Antibody Fv variants against a chemoreceptor zinc-binding domain-containing protein

The target is a chemoreceptor zinc-binding domain-containing protein, or possibly one domain of it.

Target sequence: MKPATEEVLRLRRLWNAHIHSPSPVGGGDPREQEVALYASWIGSVVEVALRGGYLDRNLATMVETRRNEGNERVFRAAGELGEPVRSYVARLIAIEDLLAQLPVK

Starting Fv, with VH and VL each numbered sequentially: VH: EVQLVQSGAEVKKPGSSVKVSCKASGYTFTTQFIHWVRQAPGQGLEWIGEIAMFIGYTKYNQKFKDRATLTVDKSTSTAYMELSSLRSEDTAVYYCARAPSVITGYGLDVWGQGTLVTVSS VL: DIQMTQSPSSVSASVGDRVTITCKASQSIDDYLAWYQQKPGKSPKLLIYKADDLKSGVPSRFSDSGSGTDFTLTISSLQPEDFATYFCQQGYSDPWTFGGGTKVEIK

Predicted complex (target, then binder):
Amino acid sequence: MKPATEEVLRLRRLWNAHIHSPSPVGGGDPREQEVALYASWIGSVVEVALRGGYLDRNLATMVETRRNEGNERVFRAAGELGEPVRSYVARLIAIEDLLAQLPVK
Amino acid sequence: EVQLVQSGAEVKKPGSSVKVSCKASGYTFTTQFIHWVRQAPGQGLEWIGEIAMFIGYTKYNQKFKDRATLTVDKSTSTAYMELSSLRSEDTAVYYCARAPSVITGYGLDVWGQGTLVTVSS
Amino acid sequence: DIQMTQSPSSVSASVGDRVTITCKASQSIDDYLAWYQQKPGKSPKLLIYKADDLKSGVPSRFSDSGSGTDFTLTISSLQPEDFATYFCQQGYSDPWTFGGGTKVEIK
């Protein structure tokens, strides 16, 4: 295993749990599509970050831009769809929060 | 199940460019990386670079950085590799291949069929 | 770049023989190694990813060992379908690099 910060190790654990859990979204419902798009964005950023063990400046800018835009549409979709989508989104938000804490290089 | 289908063989003159396509099917547009690897006749495998399909983030082998460009068209689930300033030593089969999550390993578990690019005068 | 040195470059063997292929990294790659099989005219096929993890559907006669810099692929009892070229690959750092290959031929 490569040397890693505590934040990277925690991100790796959360991501491992996520990819081994079934997705509650996959239908044609526009609200499910909103959640799926968010999950795809999170996953792409996570995979790049875990490969390097840090956020490079371009990736850090992507994360910051997303966080400044906020997650209102995703939260609304999750609220309307209920469980298990609400818990799924909560886990993705925890992952996003951890991404924002990674070292930037 | 993910399948990668590449564009057909190309014959190019030195100094020109080639753009190879790699269409993913059986694939919801997700967190996967598409890698590009080439194999010259009688030679080993050489990594060109990778692209994160959903966000378009790229990394290149420094050997190719000035000549290779990786792009993606999300609407068609297609990745592209363009190589410019071609020379005879660029004659090779060019593969696209998928890497699964970094959690499960660092191998390329799905490969395209390969695209032969021949550079000759 | 991490150089992957693979040996032998070729081996001639009979069905039933034990075949061992070695791969040496120029610096530690921990367990971030993959093995591929490639038959003439075909794309490489992943056999083993992240040392000790045999890909689903790969026969149990294939195994690997090693960590750090020295790795081996073993075919415990060579079968007719195993005649191919085998490559190792490190996924520890960019650029990903491959060994030069070992061609396994029938005697």
């Amino acid at each position: 295993m490569k040397p890693a910060t505590e934040e990277v190790l925690r991100l790796r654990r959360l991501w491992n749990a996520h990819i081994h859990s079934p997705s509650p979204v996959g239908g044609g419902d526009p609200r499910e599509q909103e959640v799926a798009l968010y999950a795809s964005w999170i996953g792409s950023v996570v995979e790049v970050a875990l490969r390097g063990g840090y956020l490079d400046r371009n990736l850090a800018t992507m994360v910051e831009t997303r966080r400044n835009e906020g997650n209102e549409r995703v939260f609304r979709a999750a609220g309307e769809l209920g469980e298990p989508v609400r818990s799924y989104v909560a886990r993705l938000i925890a992952i996003e929060d951890l991404l924002a804490q990674l070292p930037v290089k | 199940e993910v399948q990668l289908v590449q564009s057909g063989a190309e014959v190019k003159k030195p100094g020109s460019s080639v753009k190879v396509s790699c269409k993913a099917s059986g694939y919801t547009f997700t967190t996967q990386f598409i890698h590009w690897v080439r194999q010259a006749p009688g030679q080993g495998l050489e990594w060109i670079g990778e692209i994160a399909m959903f966000i378009g983030y790229t990394k290149y082998n420094q050997k190719f950085k000035d000549r290779a460009t990786l792009t993606v068209d999300k609407s068609t689930s297609t990745a592209y590799m363009e190589l410019s300033s071609l020379r005879s030593e660029d004659t090779a089969v060019y593969y696209c291949a998928r890497a699964p999550s970094v959690i499960t390993g660092y191998g390329l578990d799905v490969w395209g069929q390969g695209t032969l690019v021949t550079v000759s005068s | 770049d991490i150089q992957m040195t693979q040996s032998p470059s070729s081996v001639s063997a009979s069905v039933g023989d034990r075949v061992t292929i070695t791969c040496k990294a120029s610096q530690s790659i921990d367990d971030y190694l993959a093995w591929y099989q490639q038959k003439p005219g075909k794309s490489p096929k992943l056999l083993i990813y992240k040392a000790d993890d045999l890909k689903s559907g790969v026969p149990s006669r294939f195994s690997d060992s090693g960590s750090g810099t020295d790795f081996t692929l073993t075919i415990s009892s060579l079968q007719p379908e195993d005649f191919a070229t085998y490559f190792c690959q490190q996924g520890y750092s960019d650029p990903w690099t491959f060994g030069g290959g070992t061609k396994v031929e029938i005697k």

All structures and binding outcomes here are computed predictions, and none comes from a measurement.

Trial 1 changes S to M at VH position 101, in CDR-H3, and Y to L at VL position 32, in CDR-L1. The calculation disfavors the pair relative to the starting design, which remains the current lead. VH S101 hydrogen-bonds to target E47, whereas methionine only rests against E47 and I19, and neighboring VH V102 loses target L50. The VL leucine keeps the tyrosine's contact with target M1 but not K2. Either replacement could be responsible.

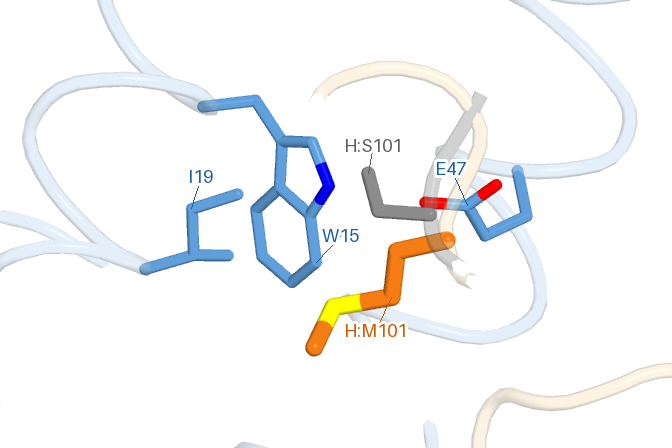
S to M at VH position 101 with target W15, I19 and E47; close-ups show the old side chain in gray, the new one in orange and target residues in blue. Here and below, any dashes link polar atoms that lie close in one sampled model; some don't hold up in repeat predictions, and the text doesn't count them.

Trial 2 changes S to D at VL position 93, in CDR-L3. The predicted effect is positive, and the variant becomes the current lead. Serine has no steady contact, and aspartate only grazes target K2. Attraction between the new negative charge and that lysine is a plausible reason.

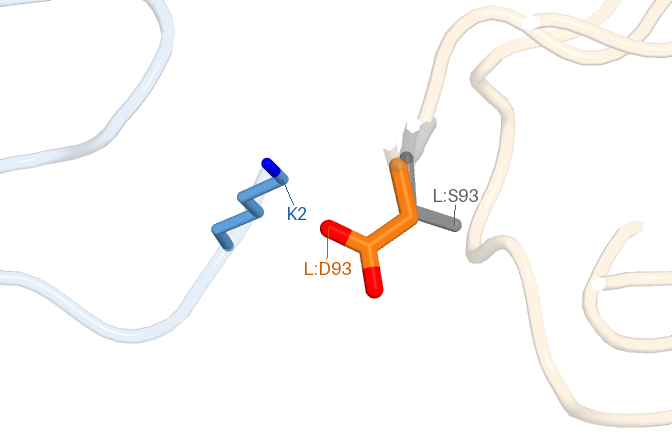
S to D at VL position 93, with target K2.

Trial 3, E to D at VH position 50 in CDR-H2, is favored by the calculation and carried forward. Both acids form a salt bridge with target R51. The shorter side chain may hold it with less flexibility, but the contacts alone do not explain the gain.

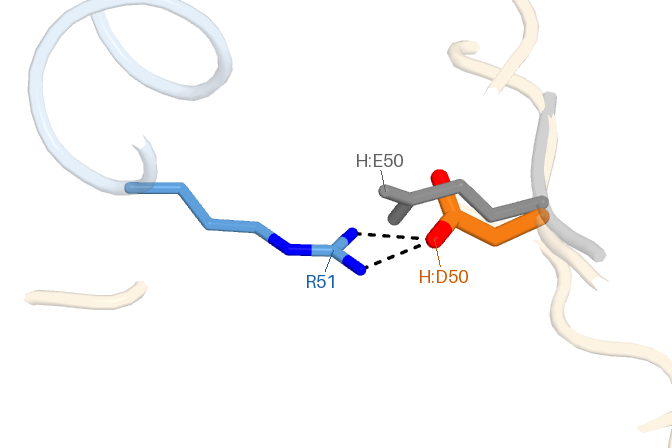
E to D at VH position 50, with target R51.

Trial 4 changes H to Y at VH position 35, in CDR-H1. The predicted effect is negative, so histidine stays. Both residues merely brush target R51. Elsewhere, VL Y32 stops packing against target K2, while VL D93 gains a salt bridge to K2 and VL D94 packs against target R51. These mixed shifts offer no clear explanation.

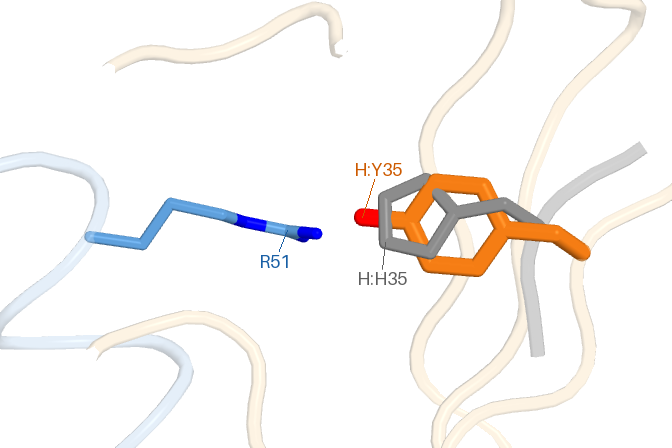
H to Y at VH position 35, with target R51.

Trial 5 changes D to Q at VL position 30, in CDR-L1. The calculation is essentially indifferent, and the current lead stands. Aspartate hydrogen-bonds to the backbone of target M1. Glutamine bonds to the backbones of both M1 and K2 and lies against M1, while VH Y57 picks up target N58 and M62. The added contacts bring no evident benefit.

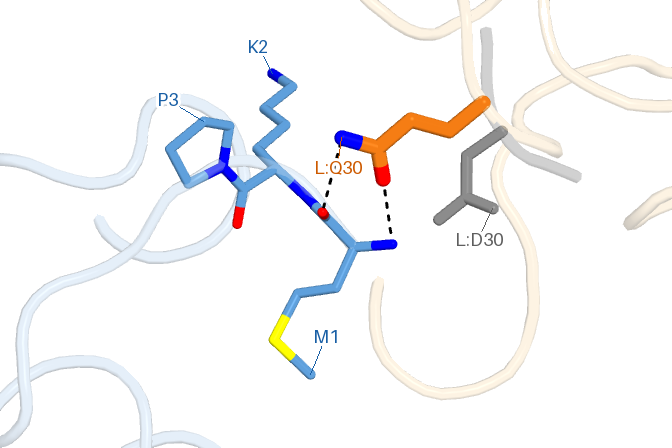
D to Q at VL position 30, with target M1, K2 and P3.

Trial 6 combines I to Y at VH position 103, in CDR-H3, with W to Y at VL position 96, in CDR-L3. The pair is strongly disfavored by the calculation and is dropped. VH I103 nestles against the target helix at R12, W15, N16 and I19, and tyrosine holds none of these contacts, perhaps because its ring does not fit. VL Y96 exchanges the tryptophan's packing against target R51 for a hydrogen bond. Also lost are the VH S101 bond to target E47, the VL D94 salt bridge to target R51 and the packing of VL Y32 against target K2.

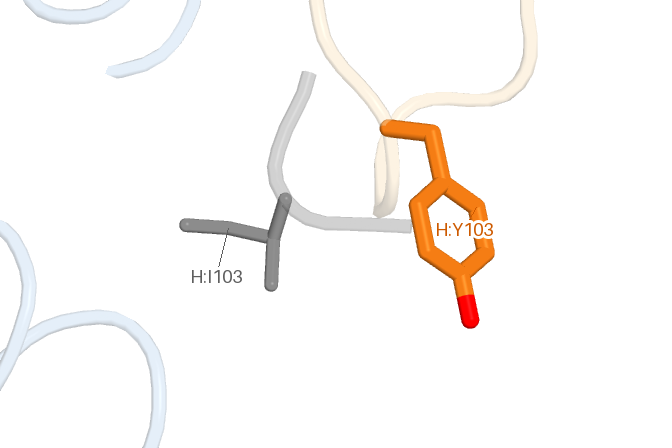
I to Y at VH position 103, with the old binder laid onto the new pose and no target residue near enough to draw.

Trial 7 changes V to Y at VH position 102, in CDR-H3, and Y to I at VL position 32. The predicted effect is strongly negative, and neither is kept. The VH tyrosine preserves valine's backbone hydrogen bond to target E47 and its contact with R51, but gives up L50. VL Y32 lies against target K2 and bonds to its backbone, whereas isoleucine finds no lasting partner. VL Y92 also shifts from target K2 to M1, and VL W96 leaves target R51. Losses at both sites may contribute.

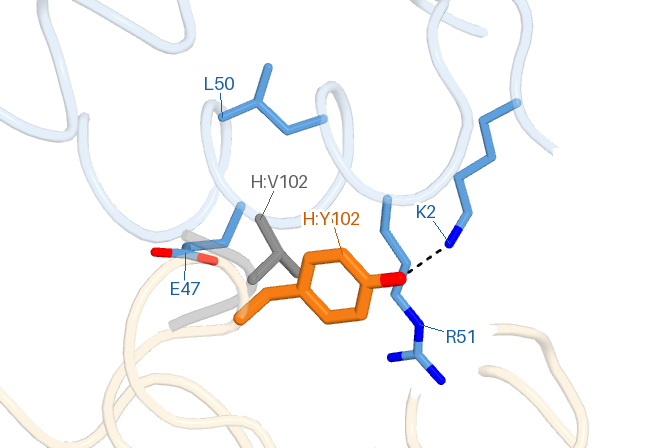
V to Y at VH position 102, with target K2, E47, L50 and R51.

Trial 8 makes two replacements in CDR-H2, A to I at VH position 52 and I to A at VH position 55. The calculation disfavors them, leaving the current lead unchanged. Position 52 goes from skimming target S44 and V48 to packing against S44 and E47. Position 55 keeps target S44 but loses V45. Added bulk at one site apparently does not make up for its removal at the other.

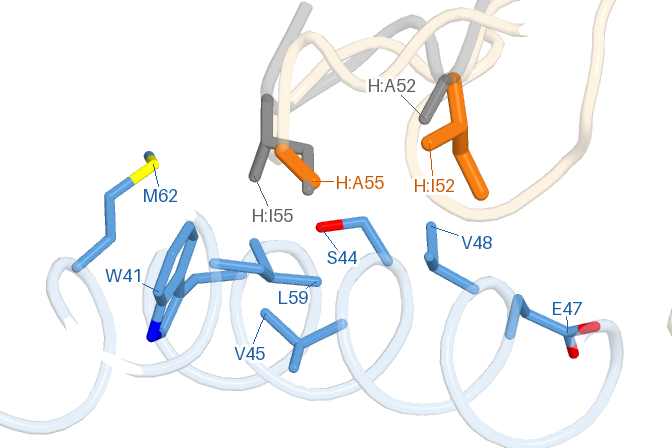
A to I at VH position 52 and I to A at VH position 55, with target residues including S44, V45, E47 and V48.

Trial 9 pairs Q to T at VH position 32, in CDR-H1, with I to L at VH position 103. The predicted effect is about neutral, and the pair is not adopted. Threonine loses the glutamine's contact with target E47. Leucine, like isoleucine, meets target R12, W15, N16 and I19, suggesting that this patch accepts either branched aliphatic side chain.

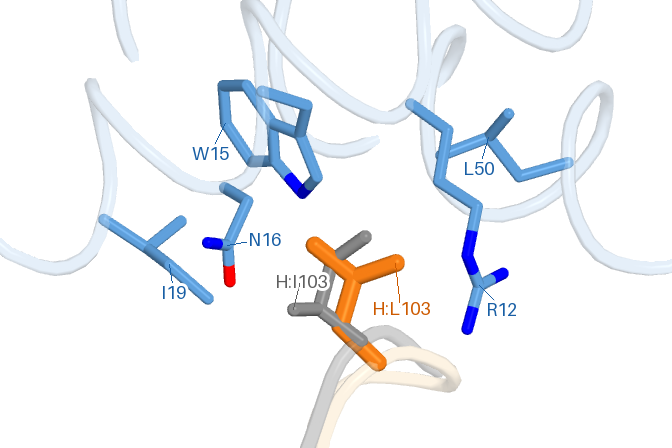
I to L at VH position 103, with target R12, W15, N16, I19 and L50.

Trial 10, Q to K at VH position 32, leaves the prediction about the same, and glutamine stays. Lysine loses the contact with target E47 and forms no steady salt bridge despite its complementary charge. Together with trial 9, this suggests that the position contributes little.

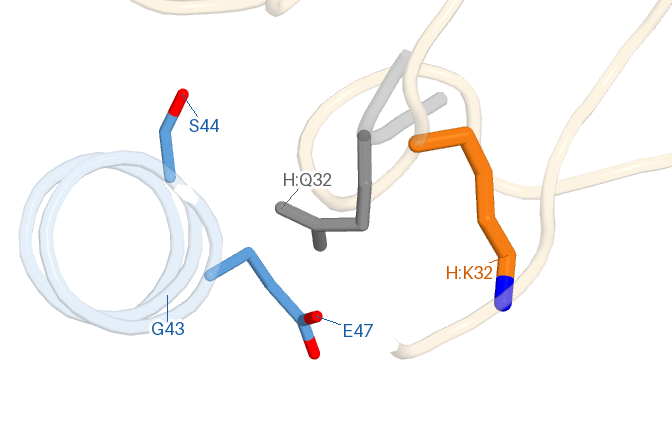
Q to K at VH position 32, with target G43, S44 and E47.

Trial 11 changes Y to A at VL position 92, in CDR-L3. The replacement is disfavored by the calculation and set aside. Tyrosine rests against target K2 and makes a backbone hydrogen bond to it, while alanine does neither. VL D30 also loses its bond to target M1, and VL Y32 its packing against target K2, so the ring may help organize contacts around the target's N-terminus.

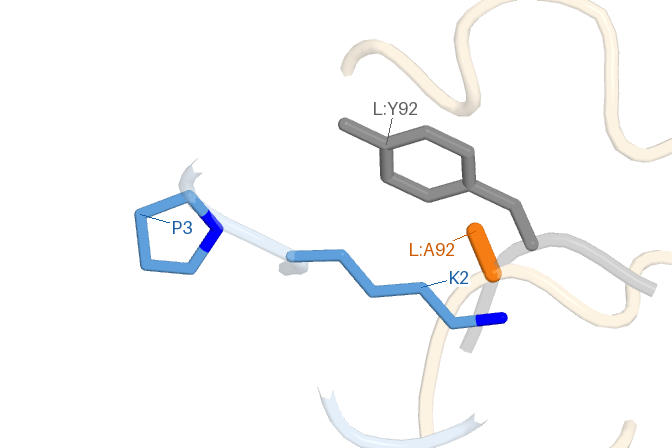
Y to A at VL position 92, with target K2 and P3.

Trial 12 changes I to M at VH position 55. It has a large negative predicted effect, and isoleucine is retained. Methionine reaches beyond target S44 and V45 to W41, V48 and L59, but adjacent VH F54 loses target L37 and W41. Farther away, VH K59 meets target R51, and VL Y92 takes over from VL D30 in bonding to target M1. The longer side chain may gain its contacts by displacing the phenylalanine and shifting the pose.

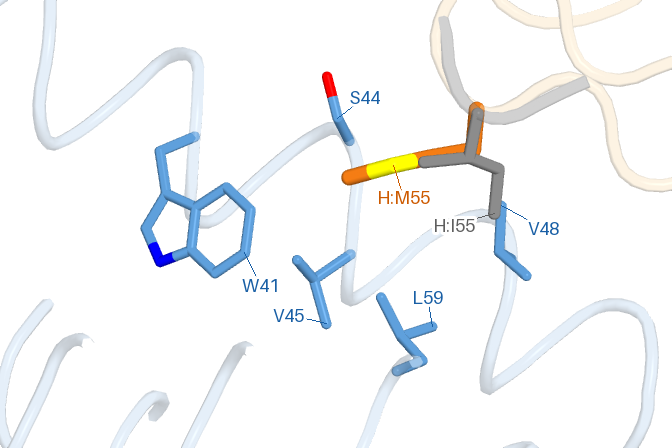
I to M at VH position 55, with the old binder laid onto the new pose and target W41, S44, V45, V48 and L59.

Trial 13 changes F to R at VH position 33, in CDR-H1, and F to Y at VH position 54, in CDR-H2. The calculation strongly disfavors the combination, which goes no further. In the current lead, VH F33 covers target E47 and V48, and VH F54 covers target L37, S40 and W41. The variant cannot be placed reliably on the target, so its contacts are unknown. Adding charge and a hydroxyl to these partly nonpolar patches may be costly, but the two effects cannot be separated.

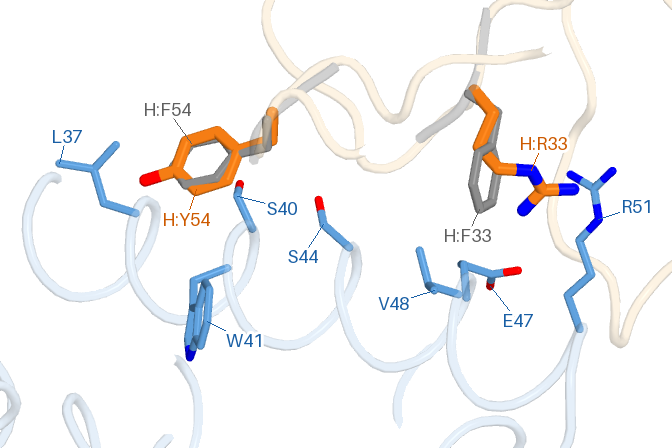
F to R at VH position 33 and F to Y at VH position 54, with target residues including L37, S40, W41, E47 and V48.

Trial 14 combines D to Y at VL position 30 with W to Y at VL position 96. The calculation favors the pair, and both enter the current lead. VL Y30 trades a hydrogen bond to the target M1 backbone for packing across M1, K2 and P3. VL Y96 keeps the packing against target R51 and adds a hydrogen bond, although VL D94 loses its salt bridge to that arginine. Neither replacement can be credited alone, but the presence of VL Y96 here points to VH Y103 as the likelier problem in trial 6.

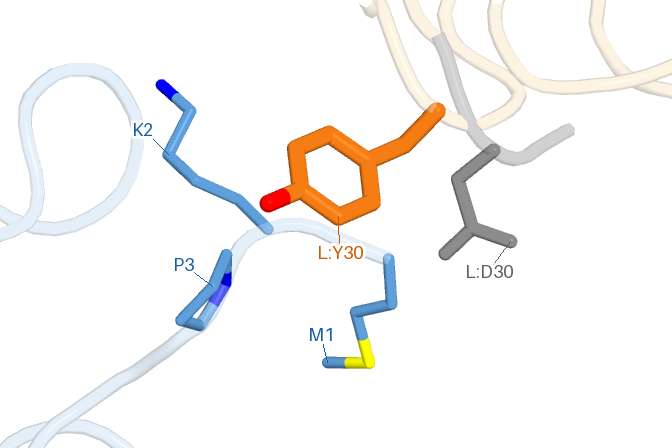
D to Y at VL position 30, with target M1, K2 and P3.

Trial 15 changes A to H at VH position 52 and Y to D at VL position 96. The predicted effect is strongly negative, and both are discarded. No trustworthy model of the complex emerges. Histidine may crowd the space beside target S44 and V48, and aspartate, though opposite in charge to target R51, removes the ring that packs against it.

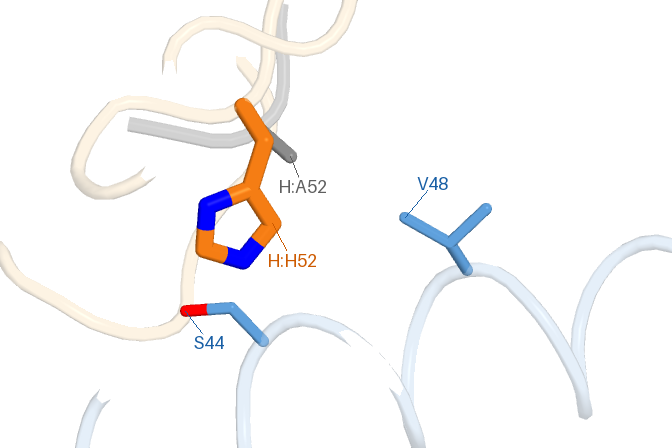
A to H at VH position 52, with target S44 and V48.

Trial 16 changes T to S at VH position 31, in CDR-H1. The calculation shows no real preference, so threonine stays. Serine keeps the contact with target G43 and adds E47, while VL Y30 loses target K2. Either small hydroxyl side chain seems acceptable.

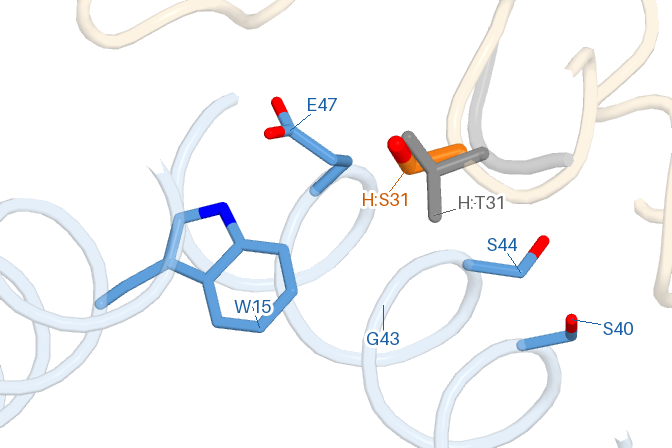
T to S at VH position 31, with target W15, S40, G43, S44 and E47.

Trial 17, D to S at VL position 31 in CDR-L1, has a roughly neutral predicted effect and is not carried forward. Aspartate only brushes target M1, and serine makes no steady contact. VL Y30 again loses target K2 without apparent cost.

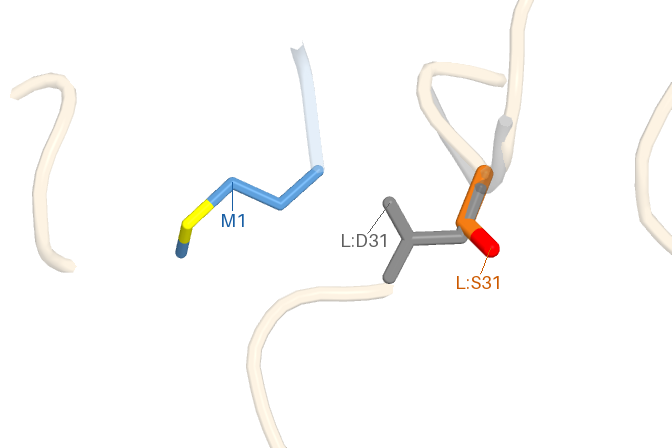
D to S at VL position 31, with target M1.

The best design overall is the trial 14 variant, which the calculation strongly favors over the start and models with a confident interface. It carries E to D at VH position 50, D to Y at VL position 30, S to D at VL position 93 and W to Y at VL position 96.

Final Fv: VH: EVQLVQSGAEVKKPGSSVKVSCKASGYTFTTQFIHWVRQAPGQGLEWIGDIAMFIGYTKYNQKFKDRATLTVDKSTSTAYMELSSLRSEDTAVYYCARAPSVITGYGLDVWGQGTLVTVSS VL: DIQMTQSPSSVSASVGDRVTITCKASQSIYDYLAWYQQKPGKSPKLLIYKADDLKSGVPSRFSDSGSGTDFTLTISSLQPEDFATYFCQQGYDDPYTFGGGTKVEIK

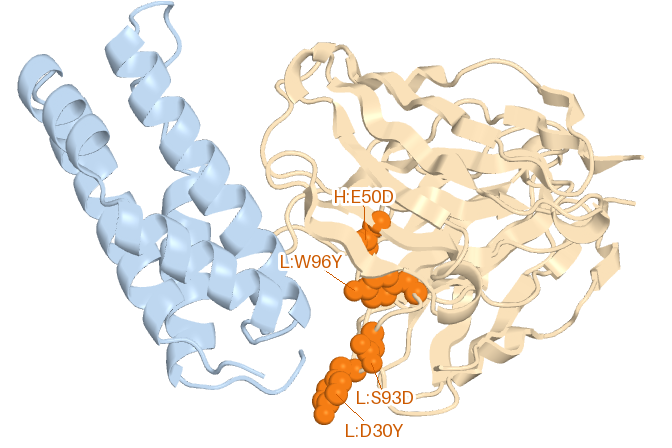
The whole final complex, with the target in pale blue, the binder in pale orange and side chains that differ from the start as orange spheres.

Along the target's helices, the predictions favor closely fitted nonpolar side chains. VH F33 covers target E47, V48 and R51, VH F54 and I55 cover the target face from L37 to V45, and VH V102 meets target L50 and R51. Isoleucine or leucine at VH position 103 suits the patch around target W15. Hydrogen bonds run from VH S101 and the VH V102 backbone to target E47, and from VH Y57, which is never varied, to target D56.

At target R51, the favored design offers a short acid at VH position 50 and an aromatic ring at VL position 96. At the target's N-terminus, it offers tyrosines at VL positions 30, 32 and 92, with an acid nearby at VL position 93. VH positions 31 and 32 and VL position 31 appear tolerant of the replacements tried.

The predictions argue against methionine at VH position 55, tyrosine at VH position 35 and alanine at VL position 92. With less certainty, because the evidence comes from paired replacements, they also discourage extra bulk at VH positions 52 and 101 to 103, more polar residues at VH positions 33 and 54, and loss of the rings at VL positions 32 and 96. Added contacts alone do not reliably improve predicted binding, especially when a neighbor loses its own.